# Designing a nanobody against a KEOPS complex subunit

The target is a KEOPS complex subunit from an unclassified Candidatus Bathyarchaeota archaeon.

Target sequence: MRVETRISLVYGEEKEAEAILKSISPDNIDLPKGLMIRTFTEKRKLIAHITYDEDNILTLRSTIDDLLSCISVAEKTLASLRRKSGNTTN

Starting nanobody, numbered sequentially: EVQLVESGGGLVQPGGSLRLSCAASGGTSSTHIRGWFRQAPGKEREFVAAISWLFGKTAYADSVKGRFTISADNSKNTAYLQMNSLKPEDTAVYYCAKPKSYDDYDWGQGTLVTVSS

Predicted starting complex, target first:
Amino acid sequence: MRVETRISLVYGEEKEAEAILKSISPDNIDLPKGLMIRTFTEKRKLIAHITYDEDNILTLRSTIDDLLSCISVAEKTLASLRRKSGNTTN
Amino acid sequence: EVQLVESGGGLVQPGGSLRLSCAASGGTSSTHIRGWFRQAPGKEREFVAAISWLFGKTAYADSVKGRFTISADNSKNTAYLQMNSLKPEDTAVYYCAKPKSYDDYDWGQGTLVTVSS
Repeated sequence: MRVETRISLVYGEEKEAEAILKSISPDNIDLPKGLMIRTFTEKRKLIAHITYDEDNILTLRSTIDDLLSCISVAEKTLASLRRKSGNTTN
Repeated sequence: EVQLVESGGGLVQPGGSLRLSCAASGGTSSTHIRGWFRQAPGKEREFVAAISWLFGKTAYADSVKGRFTISADNSKNTAYLQMNSLKPEDTAVYYCAKPKSYDDYDWGQGTLVTVSS
């Protein structure tokens, strides 16, 4: 079975979308068999295309959840950096 | 239902080191990510570090970058946070987190880290 999925997140600025992309882009990923992920930006959008060409739909669901979780973490990391110069953490 | 158990907290002098562990058991969560957050008295819970096995990524809050290292042992379902060069500002309850989806987490009960002379 072949499944294709497109995830799109919109940010306030192009720089935000690009920063999130850099934080989540796979270096050398060991993806499950049949799974392909392509991430890129278009203006203020972060776009992920996921294709899965095997029989275990739970693998696809797990991958989507992991990707969304990584994006959430990247957003928290970016928020931490933006407060760096004016923040006291005591 | 996933259970997360933190360990390794304690009292340490400034400049010292601690290694926190987070063991996961039970449940059916399929995500391949572990995170650490912390909450100091009177402050909001803040992100510390995260590791993703699927994407081969680690992330750190700027305040701990270069001092803290997150790692994992998948065979033991355990994540570790090595904390070096500890400062009084690192004093907090440290929580292990296992993401289920976007901004939706299972949380441990926390382990107290106190950095004091």

All structures, and all verdicts on binding, are computed rather than measured.

## Round 1: arginine in place of Gly56, tyrosine in place of Pro99

The binder's Gly56, in CDR2, has no steady contact, while Pro99, in CDR3, rests on target Ser69. What happens to binding?

Result: It likely rises sharply, and this variant becomes the parent for further replacements. Arg56 forms a salt bridge with target Asp30, and Tyr99 covers target Ser69 and Val73. Both larger side chains probably help by reaching unused surface.

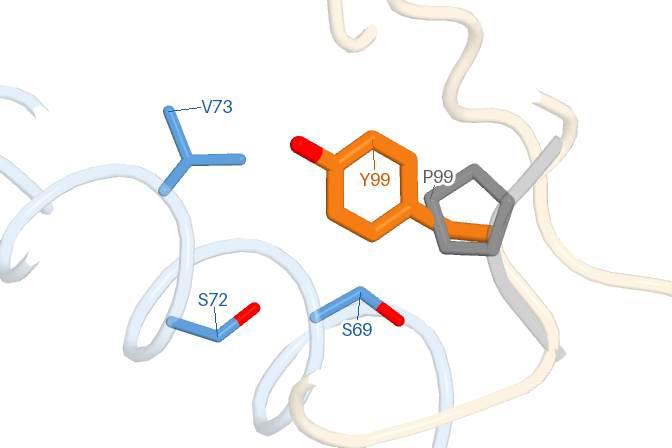
Tyrosine in place of Pro99 near target Ser69, Ser72 and Val73, with the old side chain gray, the new one orange and target residues blue. Only one of the repeated predictions is pictured each time, with dashes for its possible hydrogen bonds; the text follows the consensus of the predictions, so the two can differ.

## Round 2: phenylalanine in place of Leu54, glycine in place of Ser101

The binder's Leu54 (CDR2) touches target Leu31 and Asp66; Ser101 (CDR3) hydrogen-bonds to target Asp65 and Ser69. Keep, cut or indifferent?

Result: Cut; predicted binding is far worse. No reliable placement emerges, so contacts cannot explain the loss.

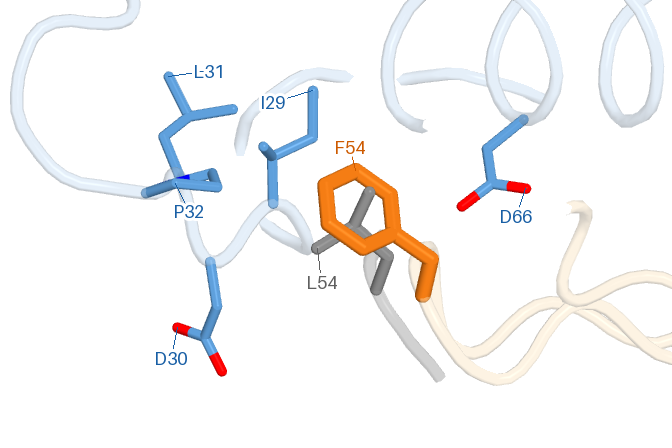
Phenylalanine in place of Leu54, near target Leu31, Pro32 and Asp66.

## Round 3: threonine in place of Ile33, asparagine in place of Ser52, phenylalanine in place of Leu54

The binder's Ile33 (CDR1) lies against target Asp66, Ser69 and Cys70. Ser52 (CDR2) grazes target Cys70, and Leu54 meets target Leu31 and Asp66. Would binding suffer?

Result: No, it is predicted to improve, making this the parent. Thr33 hydrogen-bonds to target Ser69 and Asn52 to target Asp66, while Phe54 adds target Pro32 to its contacts. Polar partners for polar helix residues, plus broader hydrophobic contact, plausibly share the credit.

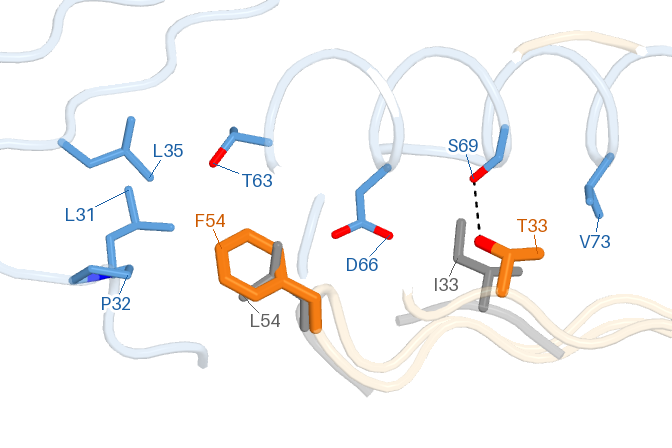
Phenylalanine in place of Leu54 and threonine in place of Ile33, near target Leu31, Pro32, Asp66 and Ser69.

## Round 4: glycine in place of Arg56, proline in place of Tyr99

The parent's Arg56 now hydrogen-bonds to the backbone of target Asn28 and leans on target Ile29. Tyr99 covers target Ser69 and Val73. What happens to affinity?

Result: Predicted affinity falls steeply. Gly56 loses hold of the target loop, and Pro99 reaches only target Ser69. This supports the value of the round 1 pair without separating its members.

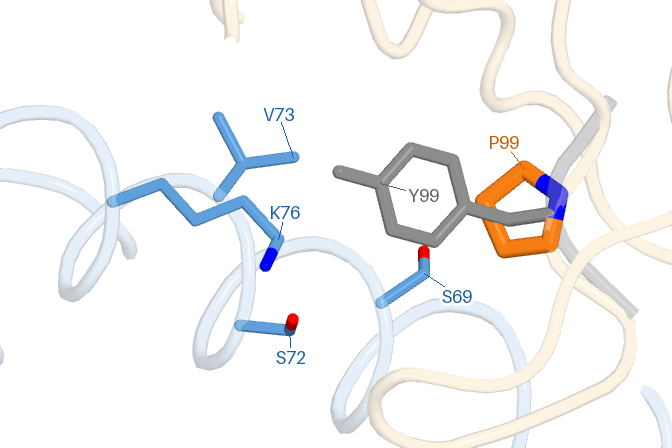
Proline in place of Tyr99, near target Ser69 and Val73.

## Round 5: methionine in place of Arg34, threonine in place of Trp53, glycine in place of Ser101

The binder's Arg34 (CDR1) and Trp53 (CDR2) make no lasting contact, and Ser101 now only brushes target Asp65 and Ser69. How does binding respond?

Result: It likely stays put, and the parent stands. Positions 34 and 53 remain uninvolved and Gly101 stays marginal, so little seems to be at stake.

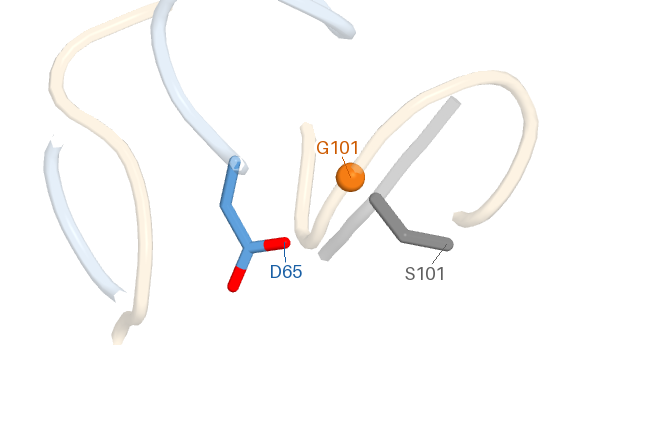
Glycine in place of Ser101, near target Asp65.

## Round 6: leucine in place of Tyr102, glutamate in place of Asp103, arginine in place of Tyr105

In CDR3, Tyr102 lies across target Leu68, Ile71, Ser72 and Glu75, hydrogen-bonding to the last two. Asp103 forms a salt bridge with target Lys76, and Tyr105 skims target Ser72 and Lys76. What is the call?

Result: Cut; modelled binding worsens. Leu102 retains hydrophobic contact but cannot bond to target Glu75. Glu103 loses the salt bridge, and Arg105 brings positive charge near target Lys76. Poorer polar matching is the likely cost.

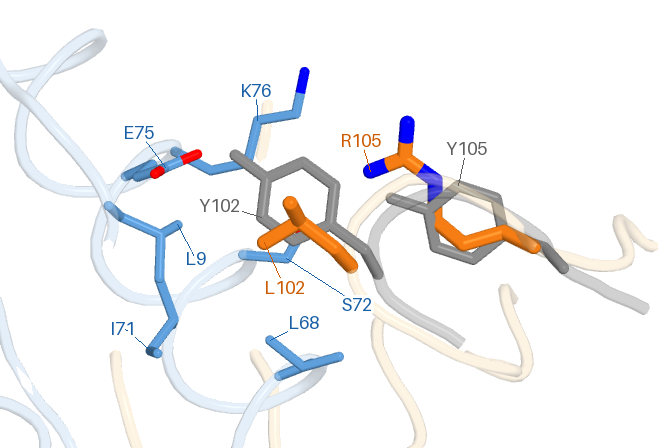
Leucine in place of Tyr102 and arginine in place of Tyr105, near target Leu68, Ile71, Glu75 and Lys76.

## Round 7: isoleucine in place of Thr58, glycine in place of Ser101

The binder's Thr58 (CDR2) has no steady partner, and Ser101 grazes target Asp65 and Ser69. Would binding be harmed?

Result: No, it is expected to hold steady, and the parent stays. Neither new residue engages the target appreciably, which probably explains the tie.

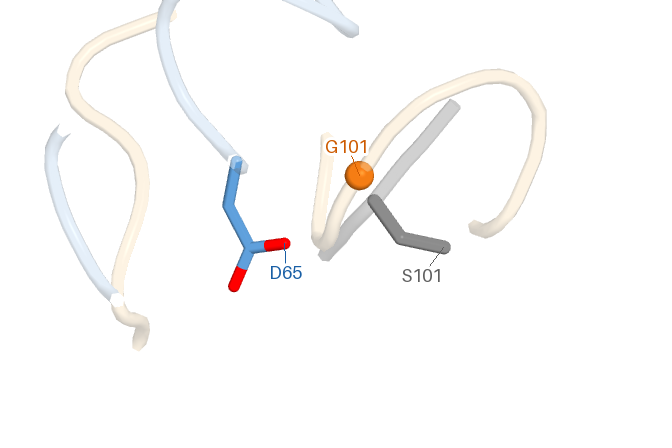
Glycine in place of Ser101, beside target Asp65.

## Round 8: glycine in place of Ser30, Phe54 and proline in place of Tyr99

The binder's Ser30 (CDR1) brushes target Ser62 and Asp65. Phe54 rests on target Leu31, Pro32 and Asp66, and Tyr99 on target Ser69 and Val73. What do two glycines and a proline do to affinity?

Result: Computed affinity drops sharply. Gly54 merely grazes target Asp30, and Pro99 loses target Val73. Removing two aromatic rings probably matters more than shortening peripheral Ser30.

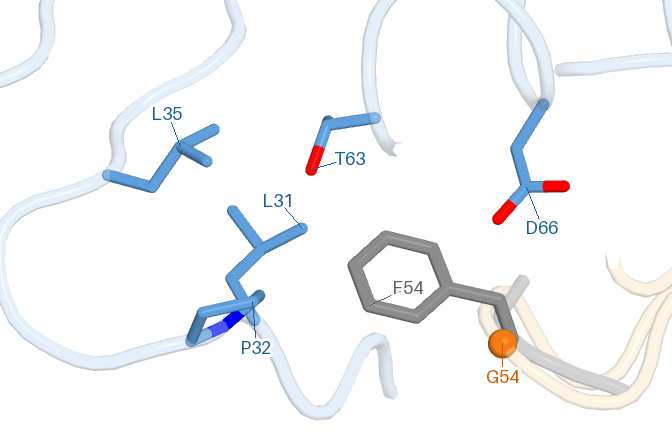
Glycine in place of Phe54, near target Leu31, Pro32 and Asp66.

## Round 9: threonine in place of Trp53, glycine in place of Ser101

The binder's Trp53 lacks a steady contact, and Ser101 sits lightly by target Asp65 and Ser69. Which way does binding go?

Result: It likely stays level, leaving the parent unchanged. Thr53 also makes no steady contact, suggesting that a large ring counts for little unless it meets the target.

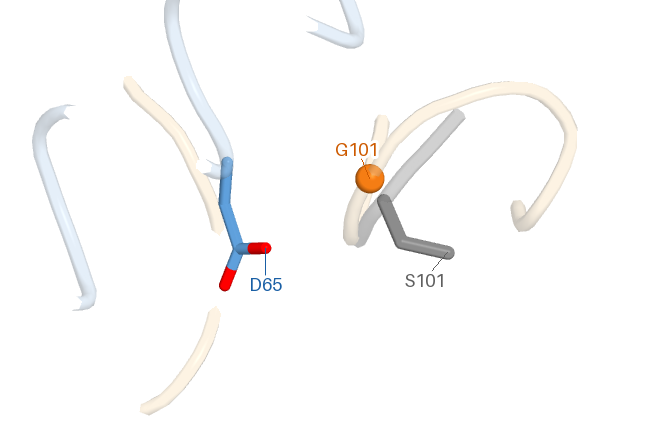
Glycine in place of Ser101, with target Asp65.

## Round 10: leucine in place of Phe54, tyrosine in place of Asp103, phenylalanine in place of Tyr105

The binder's Phe54 covers target Leu31, Pro32 and Asp66. Asp103 pairs with target Lys76, and Tyr105 skims target Ser72 and Lys76. Keep, cut or indifferent?

Result: Cut; predicted binding weakens. Leu54 retains only target Asp66, and Phe105 has no steady partner. Tyr103 gains hydrogen bonds to target Ser72 and Glu75, but these apparently cannot offset the lost salt bridge and loop contacts.

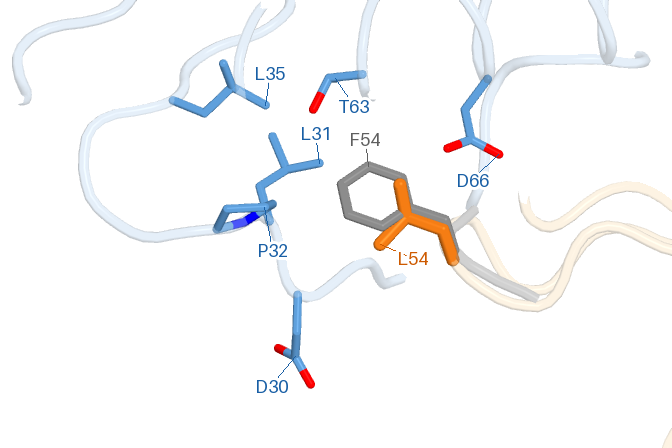
Leucine in place of Phe54, near target Leu31, Pro32 and Asp66.

## Round 11: methionine in place of Arg34, glycine in place of Ser101

The binder's Arg34 holds no target residue, and Ser101 just reaches target Asp65 and Ser69. Would binding suffer?

Result: No, it should stay about the same in the model, and the parent remains. Met34 is uninvolved and Gly101 marginal. Both round 2 replacements are thus tolerated in this parent, so that earlier loss seems to depend on context.

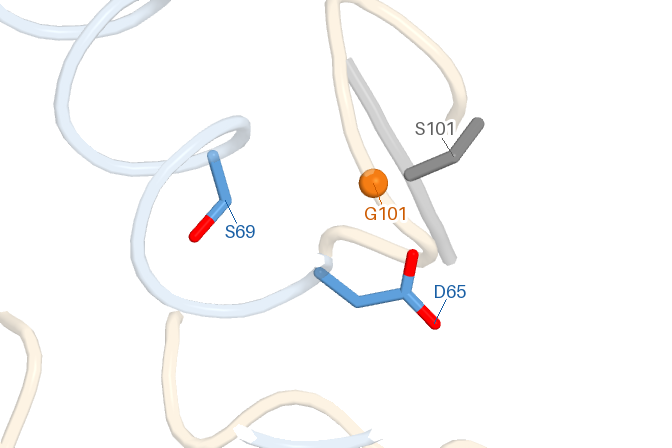
Glycine in place of Ser101, near target Asp65 and Ser69.

## Round 12: asparagine in place of Thr31, glutamine in place of His32 and of Tyr102

In CDR1, Thr31 touches target Asp65 and Asp66, and His32 bonds to the latter through both backbone and side chain. Tyr102 spans target Leu68, Ile71, Ser72 and Glu75. What happens to affinity?

Result: Predicted affinity falls. Asn31 gains hydrogen bonds to target Asp65, Asp66 and Ser69, but Gln32 keeps only the backbone bond and Gln102 disengages. The lost ring contacts likely outweigh the new bonds.

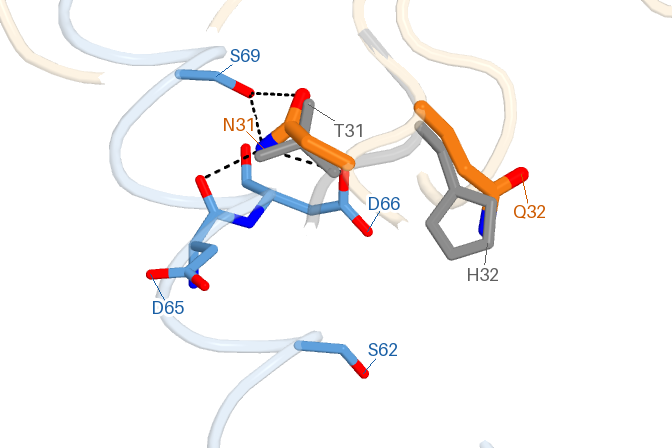
Asparagine in place of Thr31 and glutamine in place of His32, near target Asp65, Asp66 and Ser69.

## Round 13: glycine in place of Arg56, phenylalanine in place of Tyr99

The binder's Arg56 holds target Asn28 and Ile29, while Tyr99 covers target Ser69 and Val73. What becomes of binding?

Result: It likely drops a long way, with no dependable pose to interpret. Phenylalanine preserves the ring, which makes the missing arginine the stronger suspect, though the lost hydroxyl could also matter.

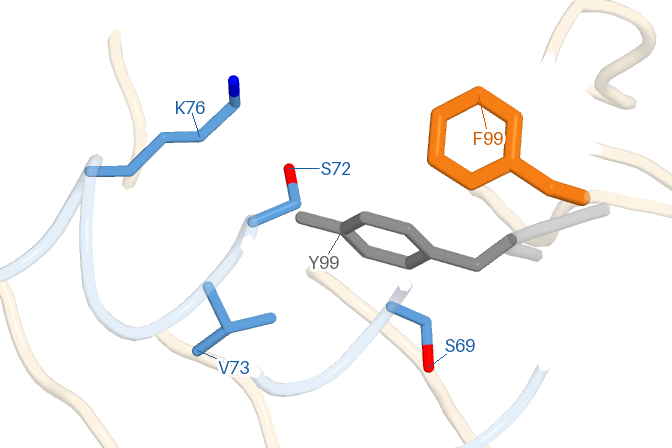
Phenylalanine in place of Tyr99, laid onto the parent's pose near target Ser69 and Val73.

## Round 14: glutamine in place of Thr31, methionine in place of Phe54, leucine in place of Ala59

The binder's Thr31 meets target Asp65 and Asp66, and Phe54 meets target Leu31, Pro32 and Asp66. Ala59 (CDR2) grazes target Val73 and Thr77. What is the call?

Result: Cut; computed binding is much worse. Gln31 bonds to target Asp65 but leaves Asp66, and Met54 trades target Leu31 for Thr63. Leu59 presses on target Val73 and Ala74, while Tyr99 loses that valine. The added bulk may disturb the fit along the helix.

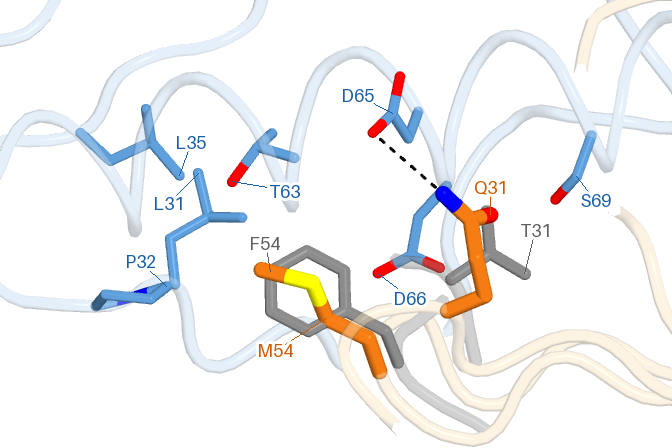
Methionine in place of Phe54 and glutamine in place of Thr31, near target Leu31, Pro32, Asp65 and Asp66.

## Round 15: glycine in place of Phe54, threonine in place of Ser101, isoleucine in place of Tyr102

The binder's Phe54 covers target Leu31, Pro32 and Asp66, Ser101 brushes target Asp65 and Ser69, and Tyr102 spans target Leu68, Ile71, Ser72 and Glu75. Would binding be harmed?

Result: Yes, severely, according to the prediction. The binder finds no convincing position, perhaps because two aromatic anchors disappear together.

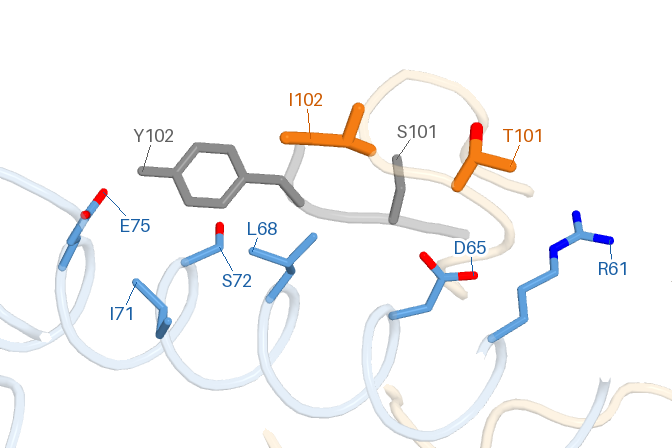
Isoleucine in place of Tyr102 and threonine in place of Ser101, laid onto the parent's pose near target Asp65, Leu68, Ile71 and Glu75.

## Round 16: tyrosine in place of Phe55, serine in place of Arg56, valine in place of Ser101

The binder's Phe55 (CDR2) nestles among target Pro26, Ile29, Ile37, Asp66, Leu67 and Cys70. Arg56 holds target Asn28 and Ile29, and Ser101 grazes target Asp65 and Ser69. How does affinity change?

Result: Expected affinity falls sharply. Tyr55 bonds to the backbone of target Thr63 but loses target Pro26 and Cys70. Ser56 disengages, and Val101 stays marginal. A hydroxyl may suit this mostly hydrophobic pocket poorly, though losing arginine could suffice.

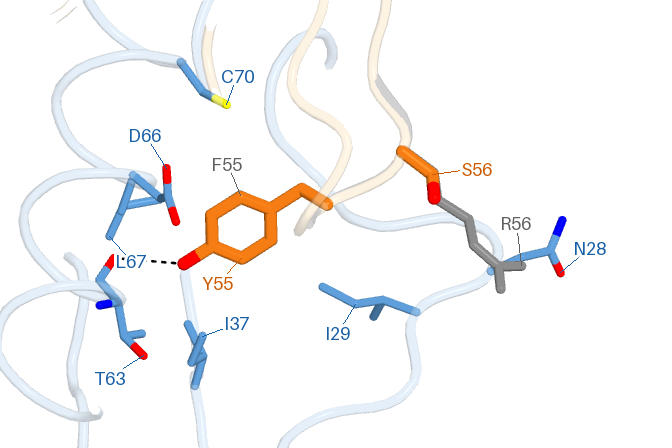
Tyrosine in place of Phe55 and serine in place of Arg56, near target Asn28, Ile29, Ile37, Leu67 and Cys70.

## Round 17: tryptophan in place of Ala50, leucine in place of Arg56

The binder's Ala50 (CDR2) touches target Val73, and Arg56 holds target Asn28 and Ile29. What happens to binding?

Result: It likely goes far down. Leu56 keeps target Ile29 but cannot make arginine's hydrogen bond. Trp50 still touches only target Val73, and Thr33 loses target Ser69, suggesting that the large ring shifts the interface.

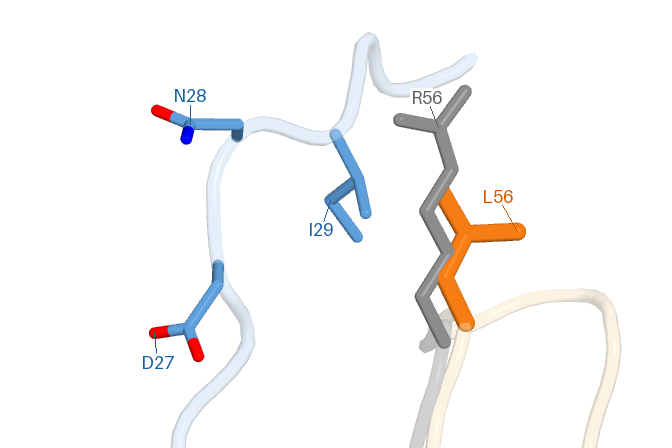
Leucine in place of Arg56, near target Asp27, Asn28 and Ile29.

## What this target wants from a binder

The best design comes from round 3. It carries Thr33, Asn52, Phe54, Arg56 and Tyr99, has a confidently modelled interface, and is predicted to bind far better than the start.

Final sequence: EVQLVESGGGLVQPGGSLRLSCAASGGTSSTHTRGWFRQAPGKEREFVAAINWFFRKTAYADSVKGRFTISADNSKNTAYLQMNSLKPEDTAVYYCAKYKSYDDYDWGQGTLVTVSS

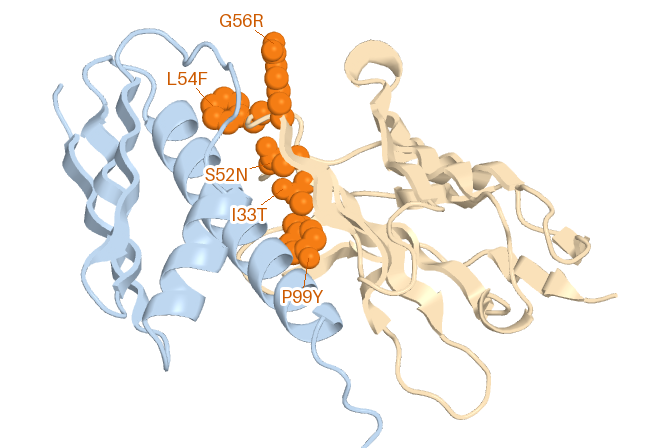
The final complex, with the target pale blue, the binder pale orange and side chains that differ from the start as orange spheres.

Replacements always come in groups here, so individual preferences are inferences. Along the target helix, the predictions favor polar residues at binder positions 32, 33 and 52 for target Asp66 and Ser69. They also favor tyrosines at 99 and 102, covering target Val73 and the Leu68 to Glu75 stretch, and Asp103 opposite target Lys76. Framework Phe37 and Phe47, never varied, also rest on this helix.

At the neighbouring target loop, they favor the binder's Phe54 against target Leu31 and Pro32, Phe55 in the hydrophobic pocket, and Arg56 reaching the backbone of target Asn28. Binder positions 34, 53 and 58 appear tolerant, as does glycine at 101 in this design.

The predictions argue against removing the aromatic anchors or Arg56, adding bulk at binder positions 50 and 59, placing positive charge beside target Lys76, and trading broad packing for extra hydrogen bonds.